# Designing a nanobody against ribonuclease VapC

The target is ribonuclease VapC from Actinomycetota.

Target sequence: MIVVDASAAVHLALRDALPRLGPHDAVAPSLLWSETTSAIRHLAWRGDLEQELAERTVRALAEAPIRREPPSSLSLDALRVAARLGWVRTYDAEYLALAERLEVPLLTLDARLSRTARELVGLVPPDSI

Starting nanobody, numbered sequentially rather than by an antibody scheme: EVQLQESGGGLVQAGGSLRLSCAASGSLSDLLLVGWYRQAPGKQREVVAVIFNFGRINYVDSVKGRFTISRDNAKNTVYLQMNSLKPEDTAVYYCNVLRFGGILVSEWGKGTLVTVSS

Every structure and every effect on binding described here comes from computation, not from experiment.

## Trial 1: Phe54Leu, Gly101Arg, Gly102Tyr, Leu104Asn

Problem: Binder Phe54 rests on target Leu14 and Arg15, and binder Leu104 on target Ala39 and His42. Both glycines lie by target Asp110, the second forming a backbone hydrogen bond. What do these four swaps do?

Solution: Predicted affinity falls sharply, and no reliable pose emerges. Lost nonpolar contact or crowding where the glycines were could be responsible.

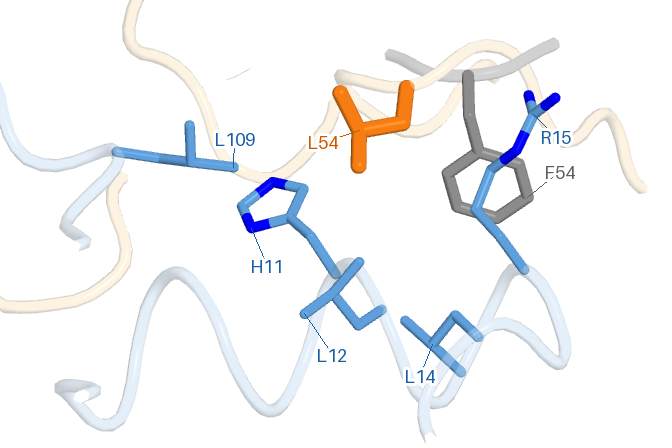
Phe54Leu, with the old side chain in gray, the new one in orange, and target residues including Leu14 and Arg15 in blue. The close-ups each come from a single predicted structure, whose polar contacts are dashed; the text follows the consensus of the predictions, so the two can differ.

## Trial 2: Leu32Tyr, Phe52Pro, Gly101Ser, Leu104Met

Problem: Binder Leu32, Phe52 and Leu104 cover a surface that includes target Leu43, Leu14 and Ala39, while binder Gly101 grazes target Asp110. How does replacing all four fare?

Solution: The variant is a far poorer predicted binder and cannot be placed with confidence. Proline may distort CDR2, though no swap is isolated.

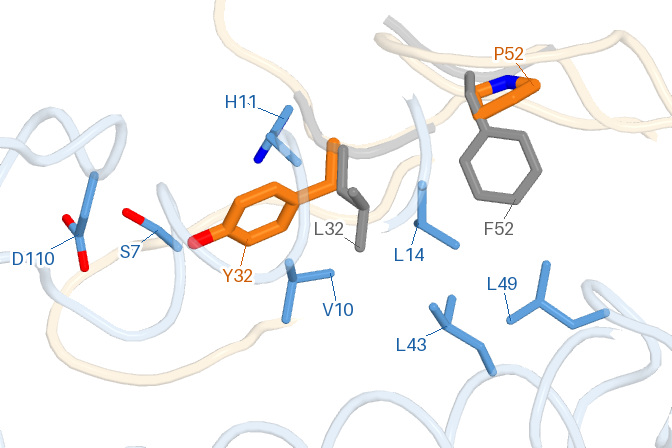
Leu32Tyr and Phe52Pro, overlaid on the incumbent's pose near target Leu14, Leu43 and Leu49.

## Trial 3: Ser106Asp

Problem: Ser106, in the binder's CDR3, only brushes target Arg46. What does aspartate do here?

Solution: The swap is predicted to be beneficial and joins the incumbent. Binder Asp106 forms a salt bridge with target Arg46, the likely source of the gain. Other contacts shift too, with binder Asn53 gaining a hydrogen bond to target His11.

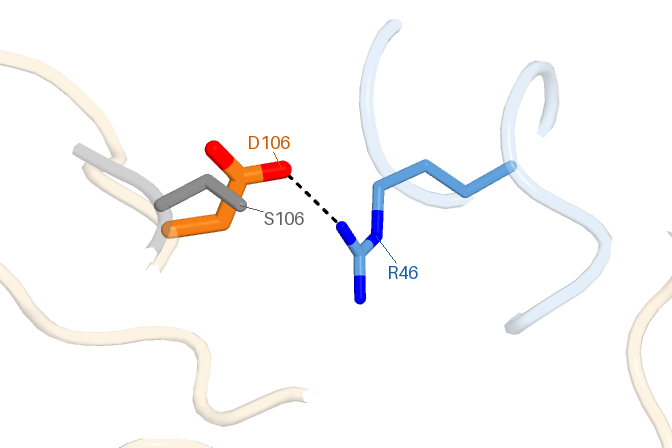
Ser106Asp beside target Arg46.

## Trial 4: Leu32Ile, Asn53His, Arg56Val, Phe100Asp

Problem: Binder Leu32 meets target Leu43, and binder Phe100 meets target Ser7, His11 and Leu109. Binder Asn53 and Arg56 hydrogen-bond to the target's His11 and Leu14 backbone, respectively. What if all four change?

Solution: Predicted affinity drops steeply, leaving no dependable pose. One plausible cost is putting a charged aspartate, which prefers water, where an aromatic ring packs.

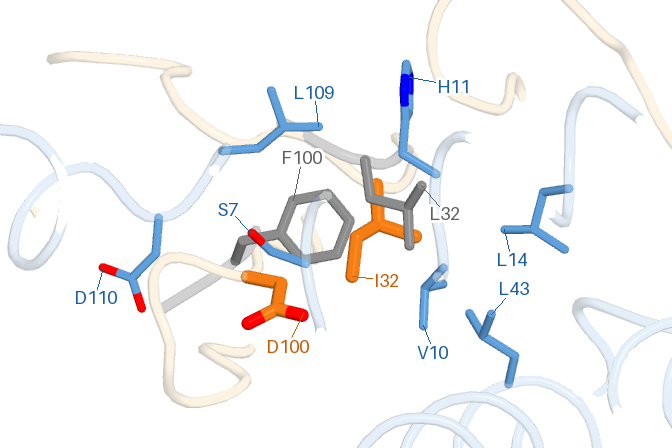
Phe100Asp and Leu32Ile, overlaid on the incumbent's pose near target Ser7, His11 and Leu43.

## Trial 5: Gly101Ser

Problem: Binder Gly101 makes glancing contact with target Asp110. How does serine compare?

Solution: It is predicted to bind more weakly. The serine presses against Asp110, but the binder loses contacts elsewhere, including Asn53's hydrogen bond. Even a small side chain may shift how CDR3 sits.

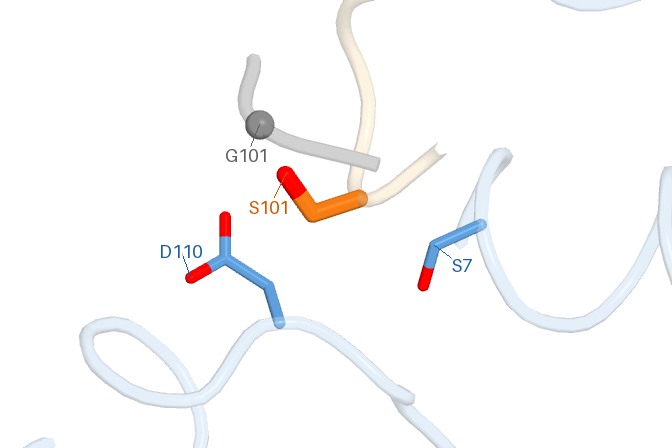
Gly101Ser near target Ser7 and Asp110.

## Trial 6: Asn53Tyr, Leu98Trp, Gly101Ile, Gly102Asp

Problem: Binder Asn53 bonds to target His11, binder Leu98 leans on target Arg46, and the glycines adjoin target Asp110. What follows from enlarging all four?

Solution: The set is predicted to be strongly deleterious. The tryptophan gains contacts, but the tyrosine finds no steady partner. Binder Asp102 keeps the backbone bond yet lands near target Glu35 and Asp92, which probably repel it.

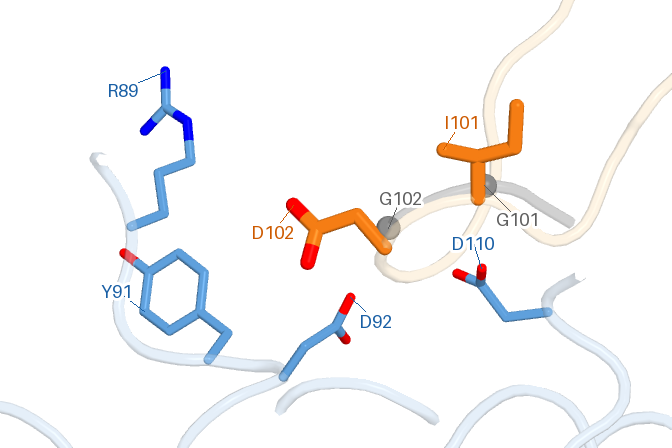
Gly102Asp and Gly101Ile near target Asp92 and Asp110.

## Trial 7: Leu32Phe

Problem: Leu32, in the binder's CDR1, touches target Leu43. What does a phenylalanine ring change?

Solution: Predicted affinity falls. The ring reaches target Leu14 as well, but binder Arg56 loses its hydrogen bond and binder Asp30 leaves target Ala111. These losses may outweigh the extra packing.

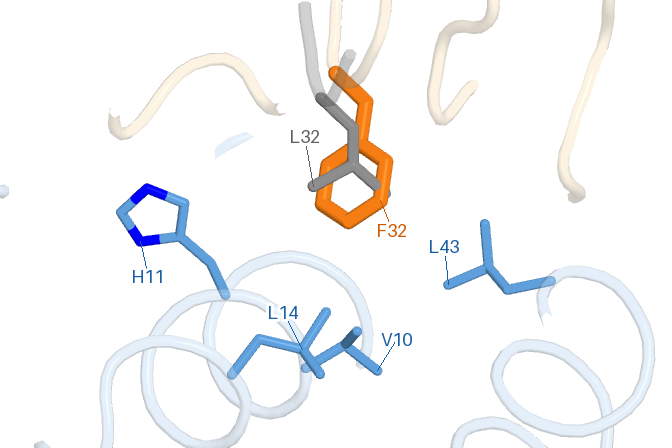
Leu32Phe among target Val10, His11, Leu14 and Leu43.

## Trial 8: Asn58Arg

Problem: Asn58, in the binder's CDR2, hydrogen-bonds to the backbone of target Asp48. How does arginine fare?

Solution: This is a better predicted binder and becomes the incumbent. The arginine bonds to the backbone of target Gly47 and forms a salt bridge with target Glu50. Its length and positive charge appear to suit this acidic loop.

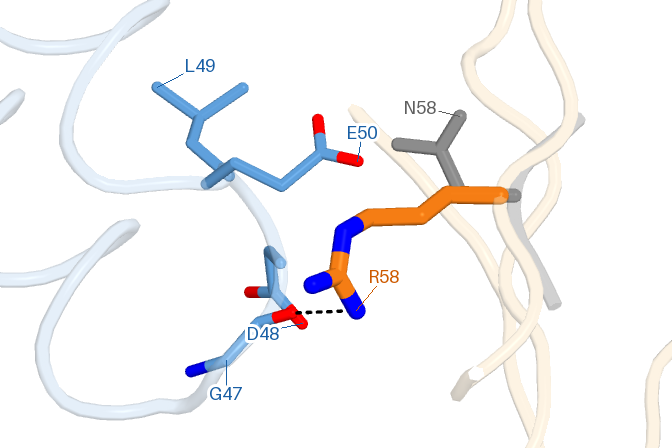
Asn58Arg beside target Gly47, Asp48, Leu49 and Glu50.

## Trial 9: Leu32Phe

Problem: Binder Leu32 now touches both Leu14 and Leu43 of the target. What does phenylalanine do in this setting?

Solution: The swap is again predicted to be deleterious. The ring adds contact with target His11 while binder Phe100 loses it, suggesting that the two rings compete for space.

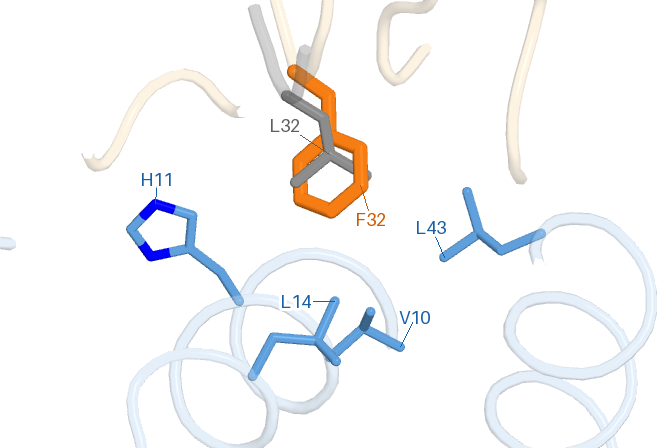
Leu32Phe near target His11, Leu14 and Leu43.

## Trial 10: Leu31Ala, Leu32Phe, Leu98Lys, Gly101Glu

Problem: Binder Leu31 has no steady partner, while its neighbor Leu32 meets target Leu14 and Leu43. Binder Leu98 lies against target Arg46, and binder Gly101 skims target Asp110. How do these swaps combine?

Solution: Predicted affinity rises, and all four enter the incumbent. Binder Lys98 forms a salt bridge with target Asp48 while still lying against the like-charged Arg46. Binder Phe32 covers target Val10, His11 and Leu14, and the alanine and glutamate add no contacts.

Binder Leu104 also gains a backbone hydrogen bond to target His42, although two hydrogen bonds to target Arg46 and a salt bridge to target Asp16 disappear. The lysine's charge pairing may help, but no swap can be credited alone. Since Leu32Phe by itself loses twice, its companions may accommodate it or simply outweigh its cost.

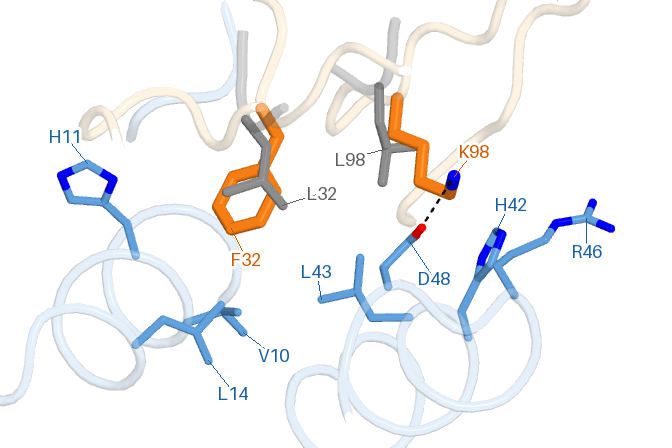
Leu32Phe and Leu98Lys with target Val10, His11, Leu14, Arg46 and Asp48.

## Trial 11: Leu104Trp

Problem: Binder Leu104 nestles against Ala39, His42 and Leu43 on a target helix. What happens with tryptophan?

Solution: The variant is predicted to bind much more weakly. Tryptophan touches the same three residues and bonds to the Ala39 backbone, but binder Arg56, Lys98 and Phe100 each lose a contact. Its bulk may unsettle the wider interface.

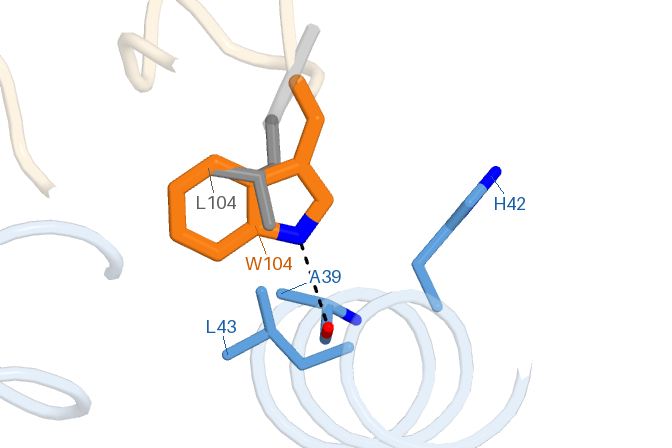
Leu104Trp against target Ala39, His42 and Leu43.

## Trial 12: Asp30Asn, Phe32Asn, Asn53Ala, Phe54Ala

Problem: Binder Asp30 touches target Ala111, while binder Phe32, Asn53 and Phe54 engage the target helix from Val10 to Arg15. What is the effect of swapping them together?

Solution: Predicted affinity plunges, and the pose becomes uncertain. Removing two rings and a hydrogen bond probably leaves little to hold that helix.

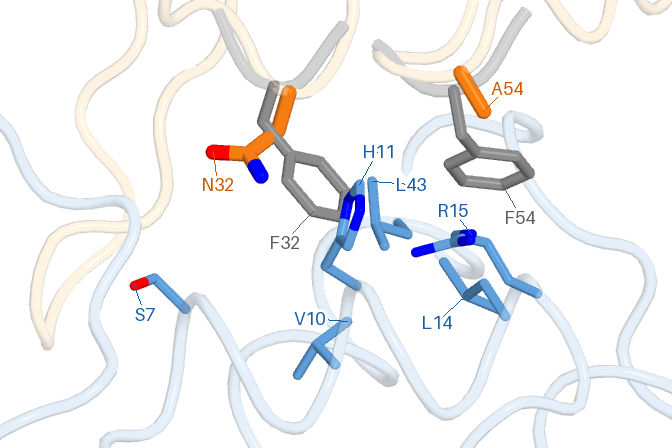
Phe32Asn and Phe54Ala, overlaid on the incumbent's pose near target His11, Leu14 and Arg15.

## Trial 13: Phe54Lys, Phe100Trp, Gly102Asn, Asp106Gly

Problem: Binder Phe54 covers target His11, Leu14 and Arg15, and binder Phe100 sits among target Ser7, Val10, Ala39 and Asp110. Binder Gly102 and Asp106 pair with target Asp110 and Arg46, respectively. How does this set fare?

Solution: It is predicted to be highly deleterious, with no trustworthy pose. Possible causes include lysine beside target Arg15, an oversized tryptophan and the missing salt bridge.

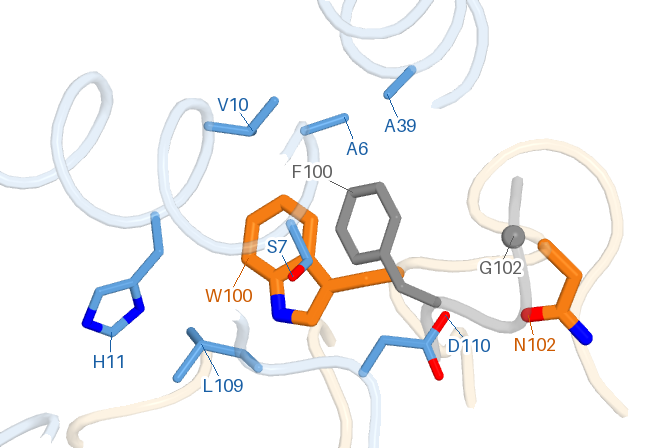
Phe100Trp and Gly102Asn, overlaid on the incumbent's pose near target Ser7, Val10 and Asp110.

## Trial 14: Arg56Met, Glu101Pro, Leu104Pro, Asp106Ala

Problem: Binder Arg56 bonds to the target's Leu14 backbone, and binder Glu101 grazes target Asp110. Binder Leu104 and Asp106 both bond to target His42. What do these replacements bring?

Solution: The result is a much poorer predicted binder with no clear placement. Two prolines may distort CDR3, and the other swaps remove hydrogen-bonding side chains.

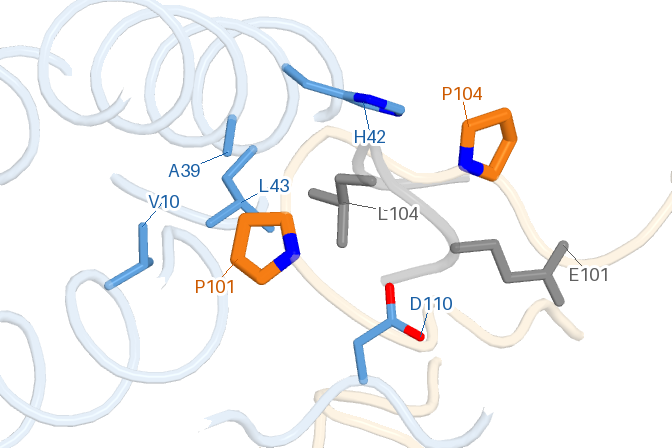
Leu104Pro and Glu101Pro, overlaid on the incumbent's pose near target His42 and Asp110.

## Trial 15: Leu104Asn

Problem: Binder Leu104 presents a nonpolar surface to target Ala39, His42 and Leu43. How does asparagine, similar in size but polar, compare?

Solution: Predicted affinity falls a long way. Asparagine scarcely reaches the helix, and binder Phe32 slips off target Val10 and His11. This patch seems to need hydrophobic contact.

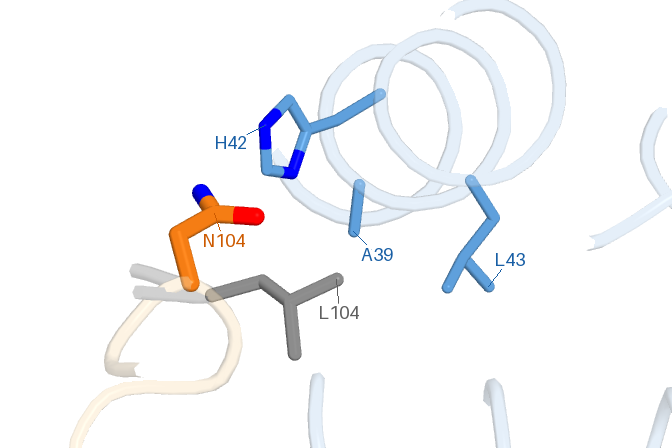
Leu104Asn beside target Ala39, His42 and Leu43.

## Trial 16: Phe32Leu, Val50Ala, Phe54Met, Val105Ser

Problem: Binder Phe32 and Phe54 share target His11 and Leu14, while the two valines lightly touch target Asp48 and His42. What comes of trimming all four?

Solution: The variant is predicted to bind more weakly. Binder Leu32 keeps its predecessor's partners, but the methionine retains only target Arg15. Losing the ring at position 54 is a plausible cause, though it is not tested alone.

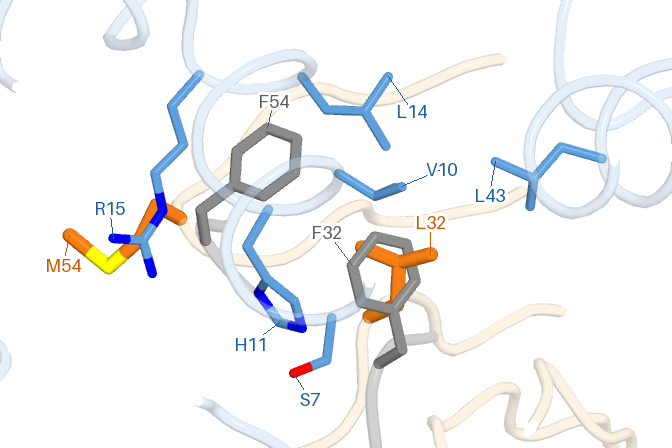
Phe32Leu and Phe54Met near target His11, Leu14 and Arg15.

## Trial 17: Leu104Val

Problem: Binder Leu104 spans target Ala39, His42 and Leu43. What about valine, also nonpolar but one carbon shorter?

Solution: The swap is predicted to be deleterious, though less so than tryptophan or asparagine. Valine keeps target Ala39 and His42 but loses Leu43 and the backbone hydrogen bond. It apparently has suitable chemistry but too little reach.

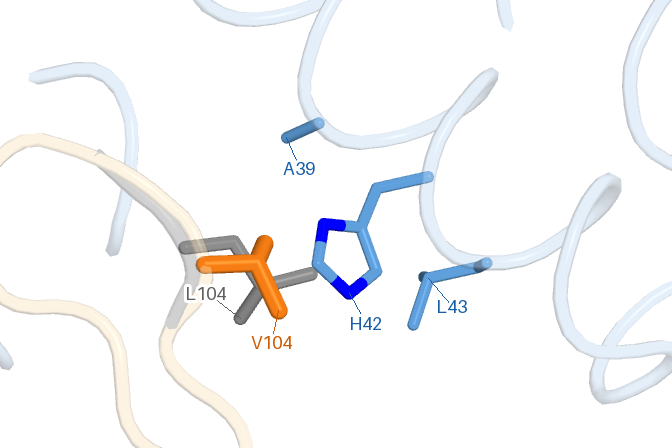
Leu104Val against target Ala39, His42 and Leu43.

## Trial 18: Phe100Leu, Glu101Gln, Leu104Gly, Asp106Ser

Problem: Binder Phe100 and Leu104 both touch target Ala39, binder Glu101 brushes target Asp110, and binder Asp106 pairs with target Arg46. How does the design respond to these CDR3 swaps?

Solution: Predicted affinity drops heavily, and no convincing pose remains. Giving up nonpolar surface and a salt bridge at once is the likely reason.

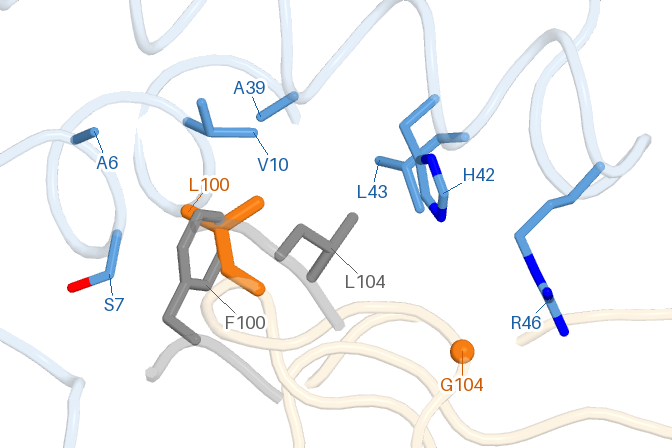
Phe100Leu and Leu104Gly near target Val10, Ala39, His42 and Leu43.

## The resulting design and what VapC wants

The best design is the incumbent from trial 10, a far better predicted binder than the start, with a confidently modelled interface. It carries Leu31Ala, Leu32Phe, Asn58Arg, Leu98Lys, Gly101Glu and Ser106Asp.

Final sequence: EVQLQESGGGLVQAGGSLRLSCAASGSLSDAFLVGWYRQAPGKQREVVAVIFNFGRIRYVDSVKGRFTISRDNAKNTVYLQMNSLKPEDTAVYYCNVKRFEGILVDEWGKGTLVTVSS

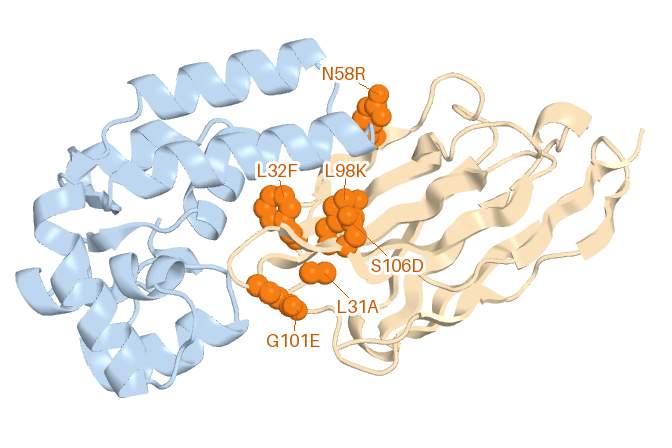
The final complex, with the target in pale blue, the binder in pale orange and the changed side chains as orange spheres.

The predictions favor nonpolar side chains fitted to two target helices. The binder's Phe32, Phe52, Phe54 and Phe100 cover the target stretch from Ser7 to Arg15, although leucine is preferred at position 32 in both single-swap comparisons. Against target Ala39, His42 and Leu43, binder position 104 does best with leucine, ahead of larger, shorter or polar alternatives.

Around this core, they favor complementary charges: binder Asp106 for target Arg46, binder Arg58 for target Glu50 and, less certainly, binder Lys98 for target Asp48. Hydrogen bonds from the binder's Tyr37, Asn53, Arg56 and Gly102 backbone complete the polar network.

On the evidence of combined swaps, the predictions discourage prolines in the contact loops, stripping away the aromatic rings, and negative charge near target Glu35 and Asp92. They also caution against adding bulk just to gain a local contact, since it often costs others across the interface.